The target is bS6, a protein of the small subunit of the bacterial ribosome. The site is mostly a face of beta strands, with a helix to one side, and the binder is a 120-residue nanobody.

Target sequence: MRNYEVIFIIHPELDETASTALIEKVQGWITGAGGTVEKTDVWGKRTMAYSIRKQREGNYVYMQVAMPPAFVNELSTNLRLTEPVLRYLITAIG

Starting nanobody: QVQLVESGGGLVQAGGSLRLSCAASGFTDSKGYMAWYRQAPGKQRELVAAIIFEDLRLYADFVKGRFTISRGNAKNTVYLQMNSLSVEDTAVYYCATVEGRGGDVYDRYWGQGTQVTVSS

Folding the sequences together gives this model.
């Protein structure tokens, strides 16, 4: 097991119920791989650094997780293929 | 090797301001990620603010508009402007970046930290 931060952005048009279900789905992928989700923070729409004309608003999700390093590629692929996820970043913690 | 050097910490009275600086070097692919964390005694290290993907800025809820993360003219420098400081902001503040290793995971690198102490 190794510790990671997972940051992803959920499309702003996804309603709160669907957003919550998506977050739980991501948590389920990690726990299904034998990992744990230590912290989940939803940094929602109020935090916006709008510096480009394209809309960069959305539901920003921050997770601290423990998961097998071998699962990282699968998590990345799952997030990439999840349509409402606009962007994601997975970083190893130290 | 990735290197991060923080500066600008110190002692300040409540209600005051400080500006932290971080100079980073030795990375080639960070996805534009630069972040500030803090750690108070007896607490876990927590994110304060981050810039990722060129222009996306994230702030923890406790920031409440008091802090601003920004880049310097040289893209490998990041600042944290901290206003309206309170005693609860007392912590060691760490700069962080990430470096890609080919593939989907980025390794995180930390600076040594700079102490911020807010007195009442």

Every structure and binding effect here is computed, and none has been tested experimentally. Numbering runs sequentially along each chain, with no antibody scheme.

In the starting model, the nanobody's CDR2 loop and nearby framework cover target residues I9, W43, Y60 and Y62. Its CDR3 loop pairs with the target's backbone at I90 and A92 and reaches the helix around S76. This design is the initial running best.

The first mutant swaps L to S at position 58, D to E at 107 and R to L at 108. The thing to know about this trio is that it leaves the predicted interaction about the same. Binder S58 keeps target W43 but loses Y60, which binder I52 picks up, and E107 only grazes the target. L108 rests on target T91, giving up arginine's hydrogen bonds and its salt bridge to E5. The contacts don't explain why that costs so little.

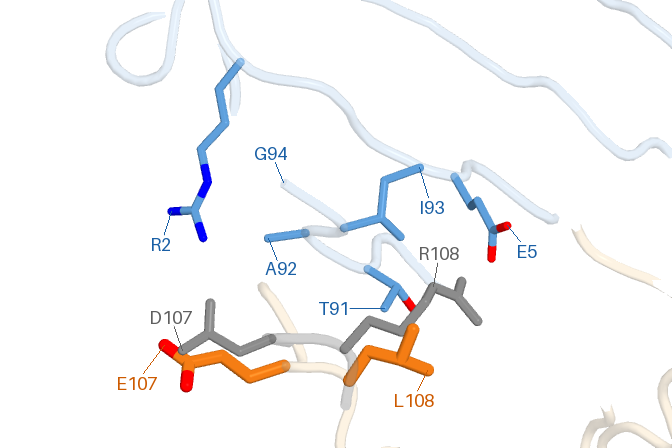
R to L at 108 and D to E at 107, with old side chains gray, new ones orange, and target residues including E5, T91 and A92 blue. In every panel, a dashed line is a polar contact in that particular model; only those that persist from model to model count as bonds in the text.

With L to W at position 58, the binder's modeled hold is essentially unchanged. Tryptophan lies against target W43 but loses Y60, while binder E54 gains a salt bridge to target R87. Extra bulk here seems to bring no net benefit.

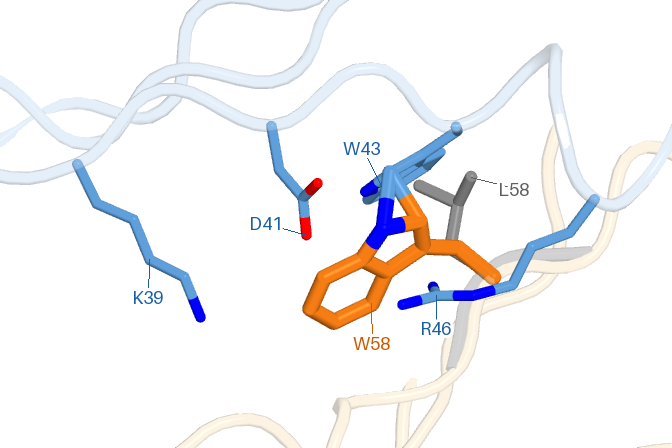
L to W at 58 near target D41 and W43, with the old binder laid onto the new pose.

Introducing Y to F at position 33, E to D at 54 and Y to F at 59 leaves predicted affinity about where it was. Binder residue 33 still meets target L89 without its hydroxyl. Neither acid at 54 has a steady partner, and F59 only brushes target W43.

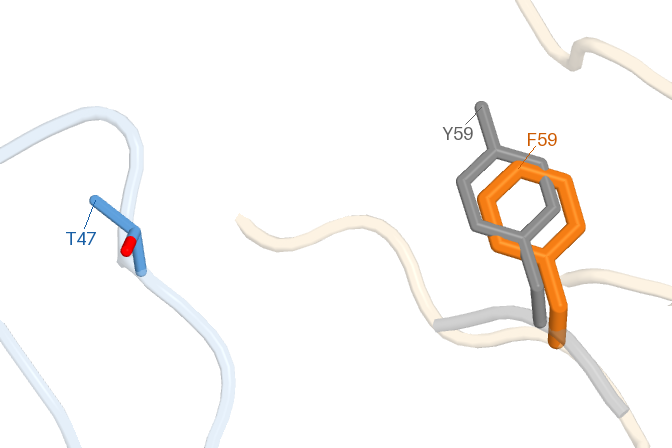
Y to F at 59, shown with target T47.

The next mutant swaps Y to I at position 106 and D to Y at 107, which weakens the predicted interaction. Binder Y106 had lain against target L89 and T91, its backbone hydrogen-bonded to I90 and A92, while D107 hardly reached the target. The mutant cannot be placed reliably, so the lost ring is only a suspect.

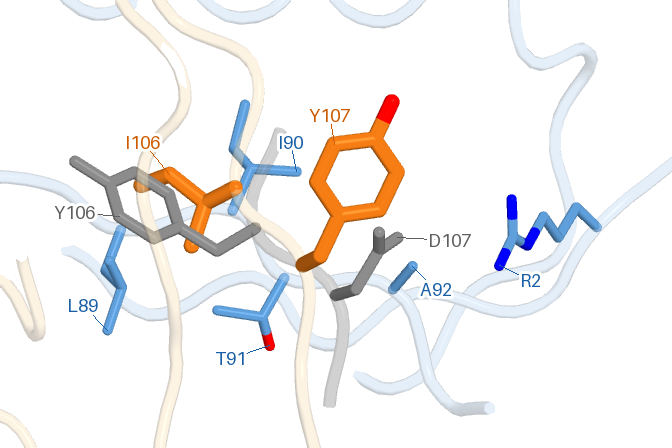
Y to I at 106 and D to Y at 107, beside target L89 through A92.

With Y to V at position 59, the computed hold stays much the same. Neither side chain makes a lasting target contact, which probably explains the tolerance.

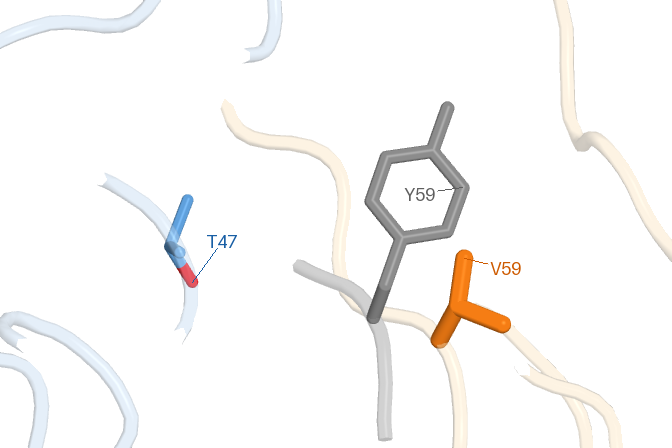
Y to V at 59, shown with target T47.

Swapping L to V at position 56, R to K at 57 and V to Q at 105 has little effect on expected affinity. Binder V56 keeps target Y60 but loses I9, and K57 drops a faint touch on T47. Q105 stays on target V72 and adds a hydrogen bond to N73, while binder Y106 loses its backbone bond to I90. Gains and losses may cancel.

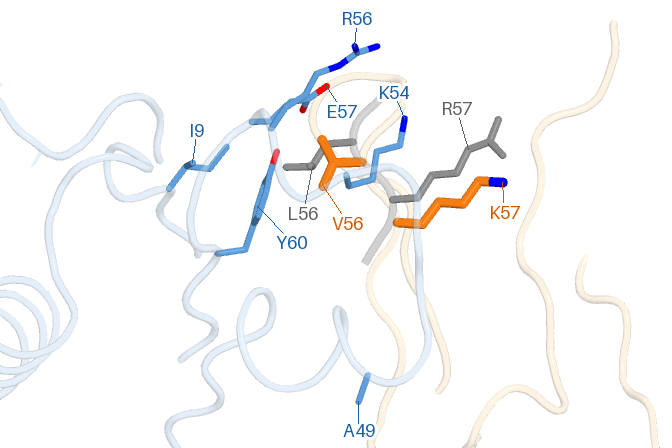
L to V at 56 and R to K at 57, with target residues including I9 and Y60.

What to know about Y to F at position 33, F to L at 53 and L to W at 56 is that together they weaken the modeled interaction. Binder Y33 had touched target L89, F53 had touched R87, and L56 had covered I9 and Y60. No dependable pose emerges for the mutant. Since F33 was tolerated earlier, suspicion falls on the lost ring at 53 or the added bulk at 56.

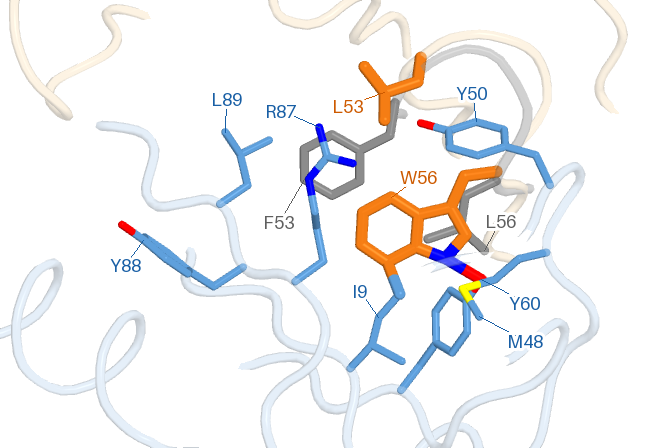
L to W at 56 and F to L at 53, near target I9, Y60 and R87.

With D to Q at position 55 and D to Y at 104, the predicted hold hardly moves. Binder residue 55 goes from faint contact to nothing steady. D104 had a salt bridge to target R80 and a hydrogen bond to S76, whereas tyrosine leans on N73 and S76. The helix apparently does not require an acidic partner.

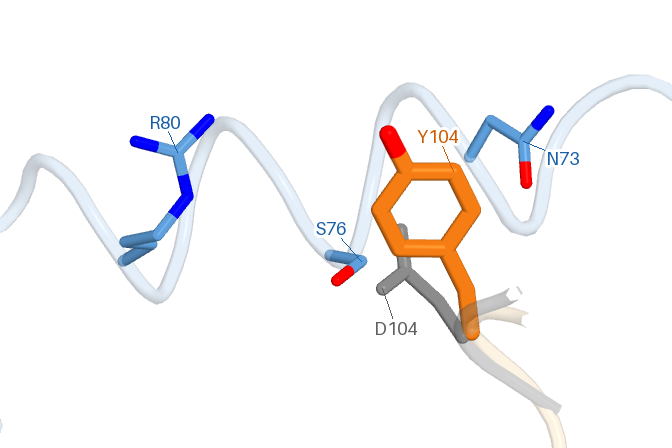
D to Y at 104, beside target N73, S76 and R80.

Introducing V to Y at position 105 and Y to I at 106 lowers predicted affinity. Binder V105 had sat against target V72, and Y106 along the strand from L89 to A92. The new arrangement is too uncertain to read. Both mutants containing I106 fare worse, which suggests the tyrosine matters, though neither isolates it.

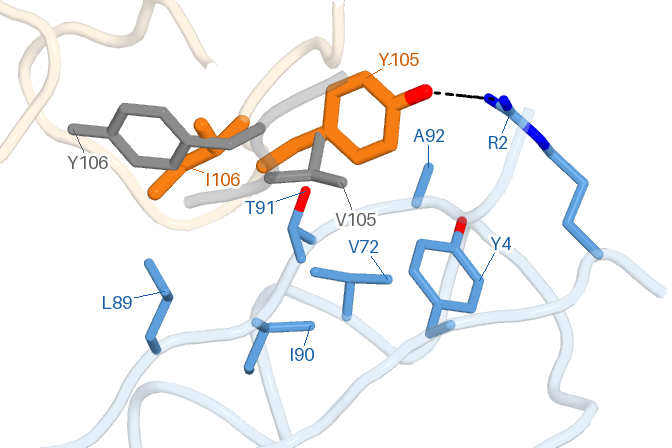
V to Y at 105 and Y to I at 106, with target Y4, V72 and L89 through A92.

Swapping L to G at position 56 strengthens the predicted interaction, and this mutant becomes the running best. Glycine gives up leucine's packing on target I9 and Y60, retaining only a light touch on Y60. Elsewhere, binder Y33 gains target I7, I52 gains L89 and F53 gains Y60, although L47 loses W43 and R108 loses its hydrogen bond to T91. Removing the side chain may let its neighbors settle onto the strands, something valine and tryptophan would not allow as readily.

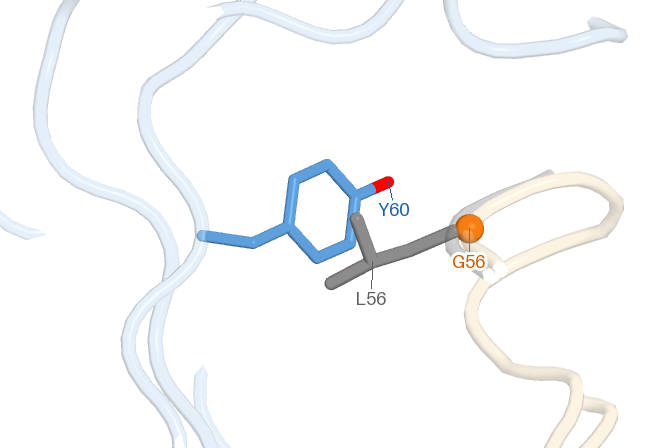
L to G at 56 beside target Y60, with the old binder laid onto the new pose.

With R to K at position 57, D to A at 104 and D to Y at 107 added to G56, the modeled hold tightens, and all three carry forward. Binder A104 trades its links to target S76 and R80 for contact with N73. Y107 now rests on target A92, while K57 stays peripheral. Binder V105 gains target Y4 and A92, and R108 recovers its hydrogen bond to T91, though Y106 loses one to T91 and V98 leaves L89. Better CDR3 packing is a plausible cause, but no single swap can take the credit.

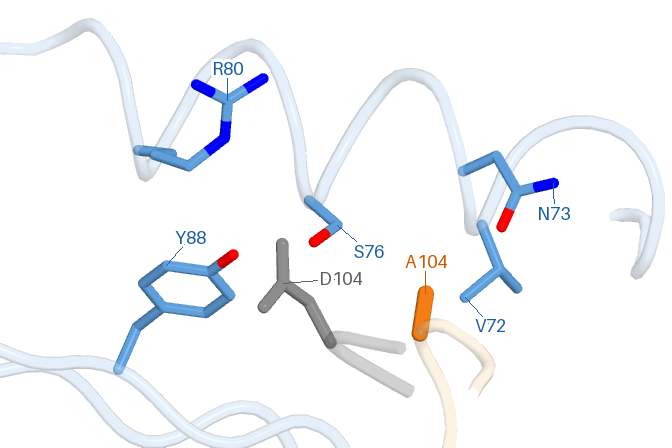
D to A at 104, with target residues including N73, S76 and R80.

Introducing F to Q at position 53 and L to M at 58 sharply lowers predicted affinity. Binder F53 had nestled among target I9, Y60, R87 and Y88, and glutamine keeps only R87, albeit with a hydrogen bond. M58 shifts from target W43 and Y62 to I7, W43 and Y60, while binder I52 loses Y60. Because position 58 has accepted other side chains, the missing aromatic ring is the likelier cause.

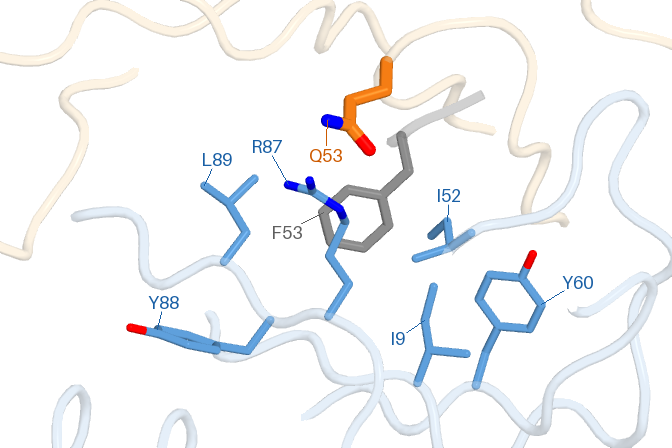
F to Q at 53, among target residues including I9, Y60, R87 and Y88.

The thing to know about L to T at position 58 is that it leaves the computed interaction roughly as it is. Threonine keeps target W43 and Y62 and adds a hydrogen bond to D41. Binder F53 gains target L89, but I52 loses it and Y33 loses I7, perhaps offsetting the new bond. The running best keeps its leucine.

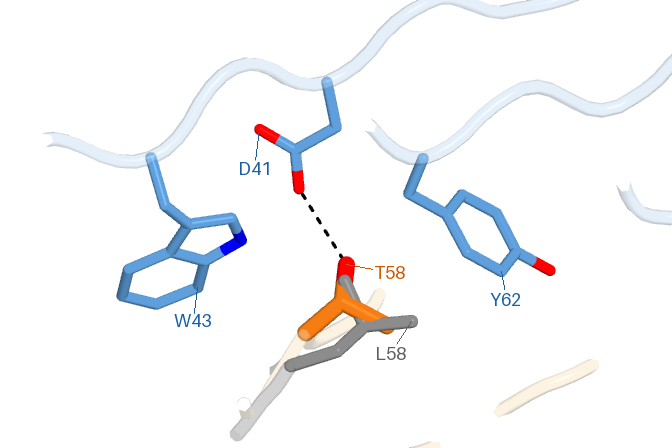
L to T at 58, beside target D41, W43 and Y62.

With L to Y at position 58 and V to S at 98, the predicted hold tightens, giving a new running best. Binder Y58 leaves target Y62 but lies against W43 and D41, hydrogen-bonding to the latter. S98 keeps valine's contact with target T91 and adds a hydrogen bond to it. Binder V105 also gains target I90 and T91, and binder D61 no longer sits near the like-charged D41, though Y33 loses a hydrogen bond to E5. Both new hydroxyls find polar partners, so either swap or both could be responsible.

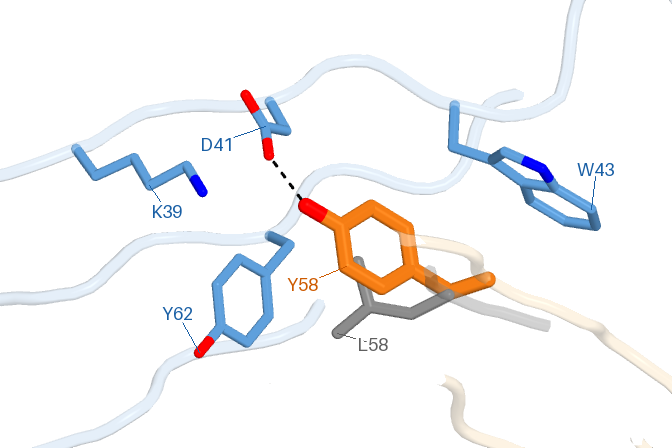
L to Y at 58, with target K39, D41, W43 and Y62.

Introducing R to Y at position 108 greatly reduces expected affinity. Tyrosine still touches target T91 and I93 and hydrogen-bonds to E5, but the salt bridge to E5 and the backbone bond to A92 are gone. Binder S98 and V105 also lose contacts along that strand. Charge alone is an incomplete explanation, since leucine lost the same bonds in an earlier, roughly neutral mutant. The rigid ring may fit poorly, or this version of CDR3 may depend more on arginine.

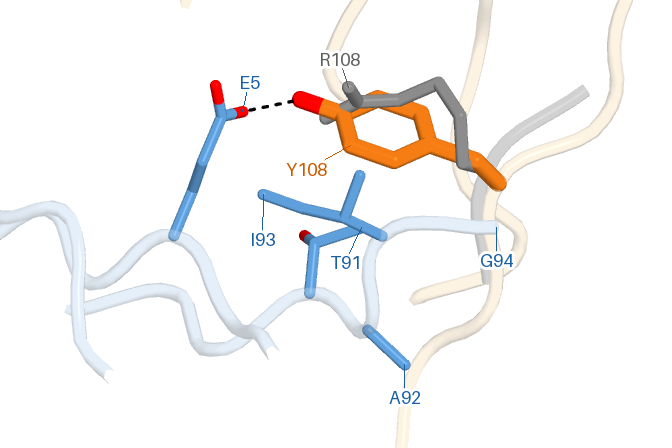
R to Y at 108, near target E5, T91, A92 and I93.

Swapping I to V at position 52 and R to V at 101 weakens the predicted interaction severely. Binder I52 had spanned target I7, Y60 and L89, and the shorter valine misses L89. Residue 101 has no stable contact in either form, yet CDR3 contacts shift, with S98 and R108 losing packing on target T91 and Y107 on A92. The cause could be poorer hydrophobic filling at 52, an indirect effect on the loop, or both.

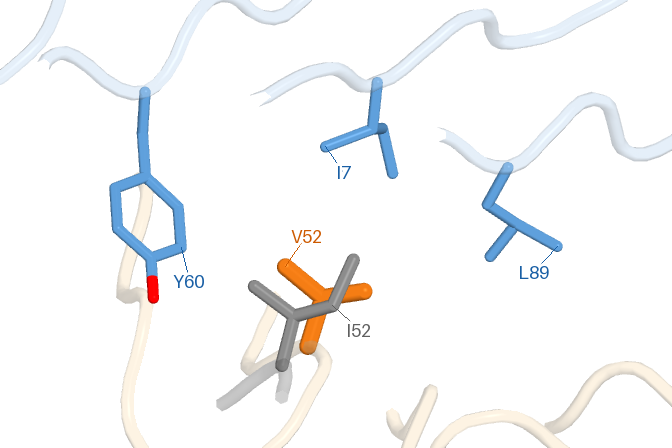
I to V at 52, with target I7, Y60 and L89.

The best design overall therefore carries G56, K57, Y58, S98, A104 and Y107. It is predicted to bind far better than the starting nanobody, with moderate confidence in the modeled interface.

Final nanobody: QVQLVESGGGLVQAGGSLRLSCAASGFTDSKGYMAWYRQAPGKQRELVAAIIFEDGKYYADFVKGRFTISRGNAKNTVYLQMNSLSVEDTAVYYCATSEGRGGAVYYRYWGQGTQVTVSS

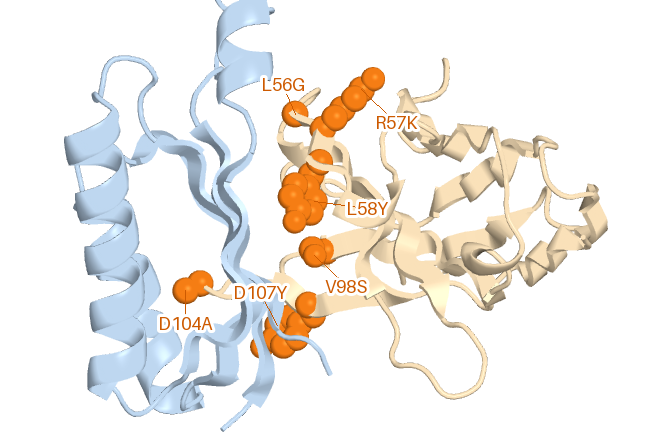
The whole final complex, with the target pale blue, the binder pale orange, and side chains that differ from the start as orange spheres.

The predictions favor a binder that covers the target's I7, I9, Y60 and L89 with hydrophobic side chains: aromatic rings at binder positions 33 and 53, isoleucine at 52, and a glycine at 56 that seems to make room for them. Along the target strand from L89 to A92, they favor V105, Y106 and R108, with 106 and 108 pairing backbone to backbone and the arginine reaching target E5.

Around that core, the favored design matches polar groups: binder Y37 with target E5, E54 with R87, Y58 with D41 and S98 with T91. Y58 and S98 are supported only as a pair, and K57, A104 and Y107 only as a group. Position 59 looks tolerant, and 58 accepts a range of side chains that touch target W43. The predictions argue against tyrosine at 108 and, from combined swaps only, against removing the ring at 53 or 106, shortening 52 while replacing R101, or putting a bulky ring at 56.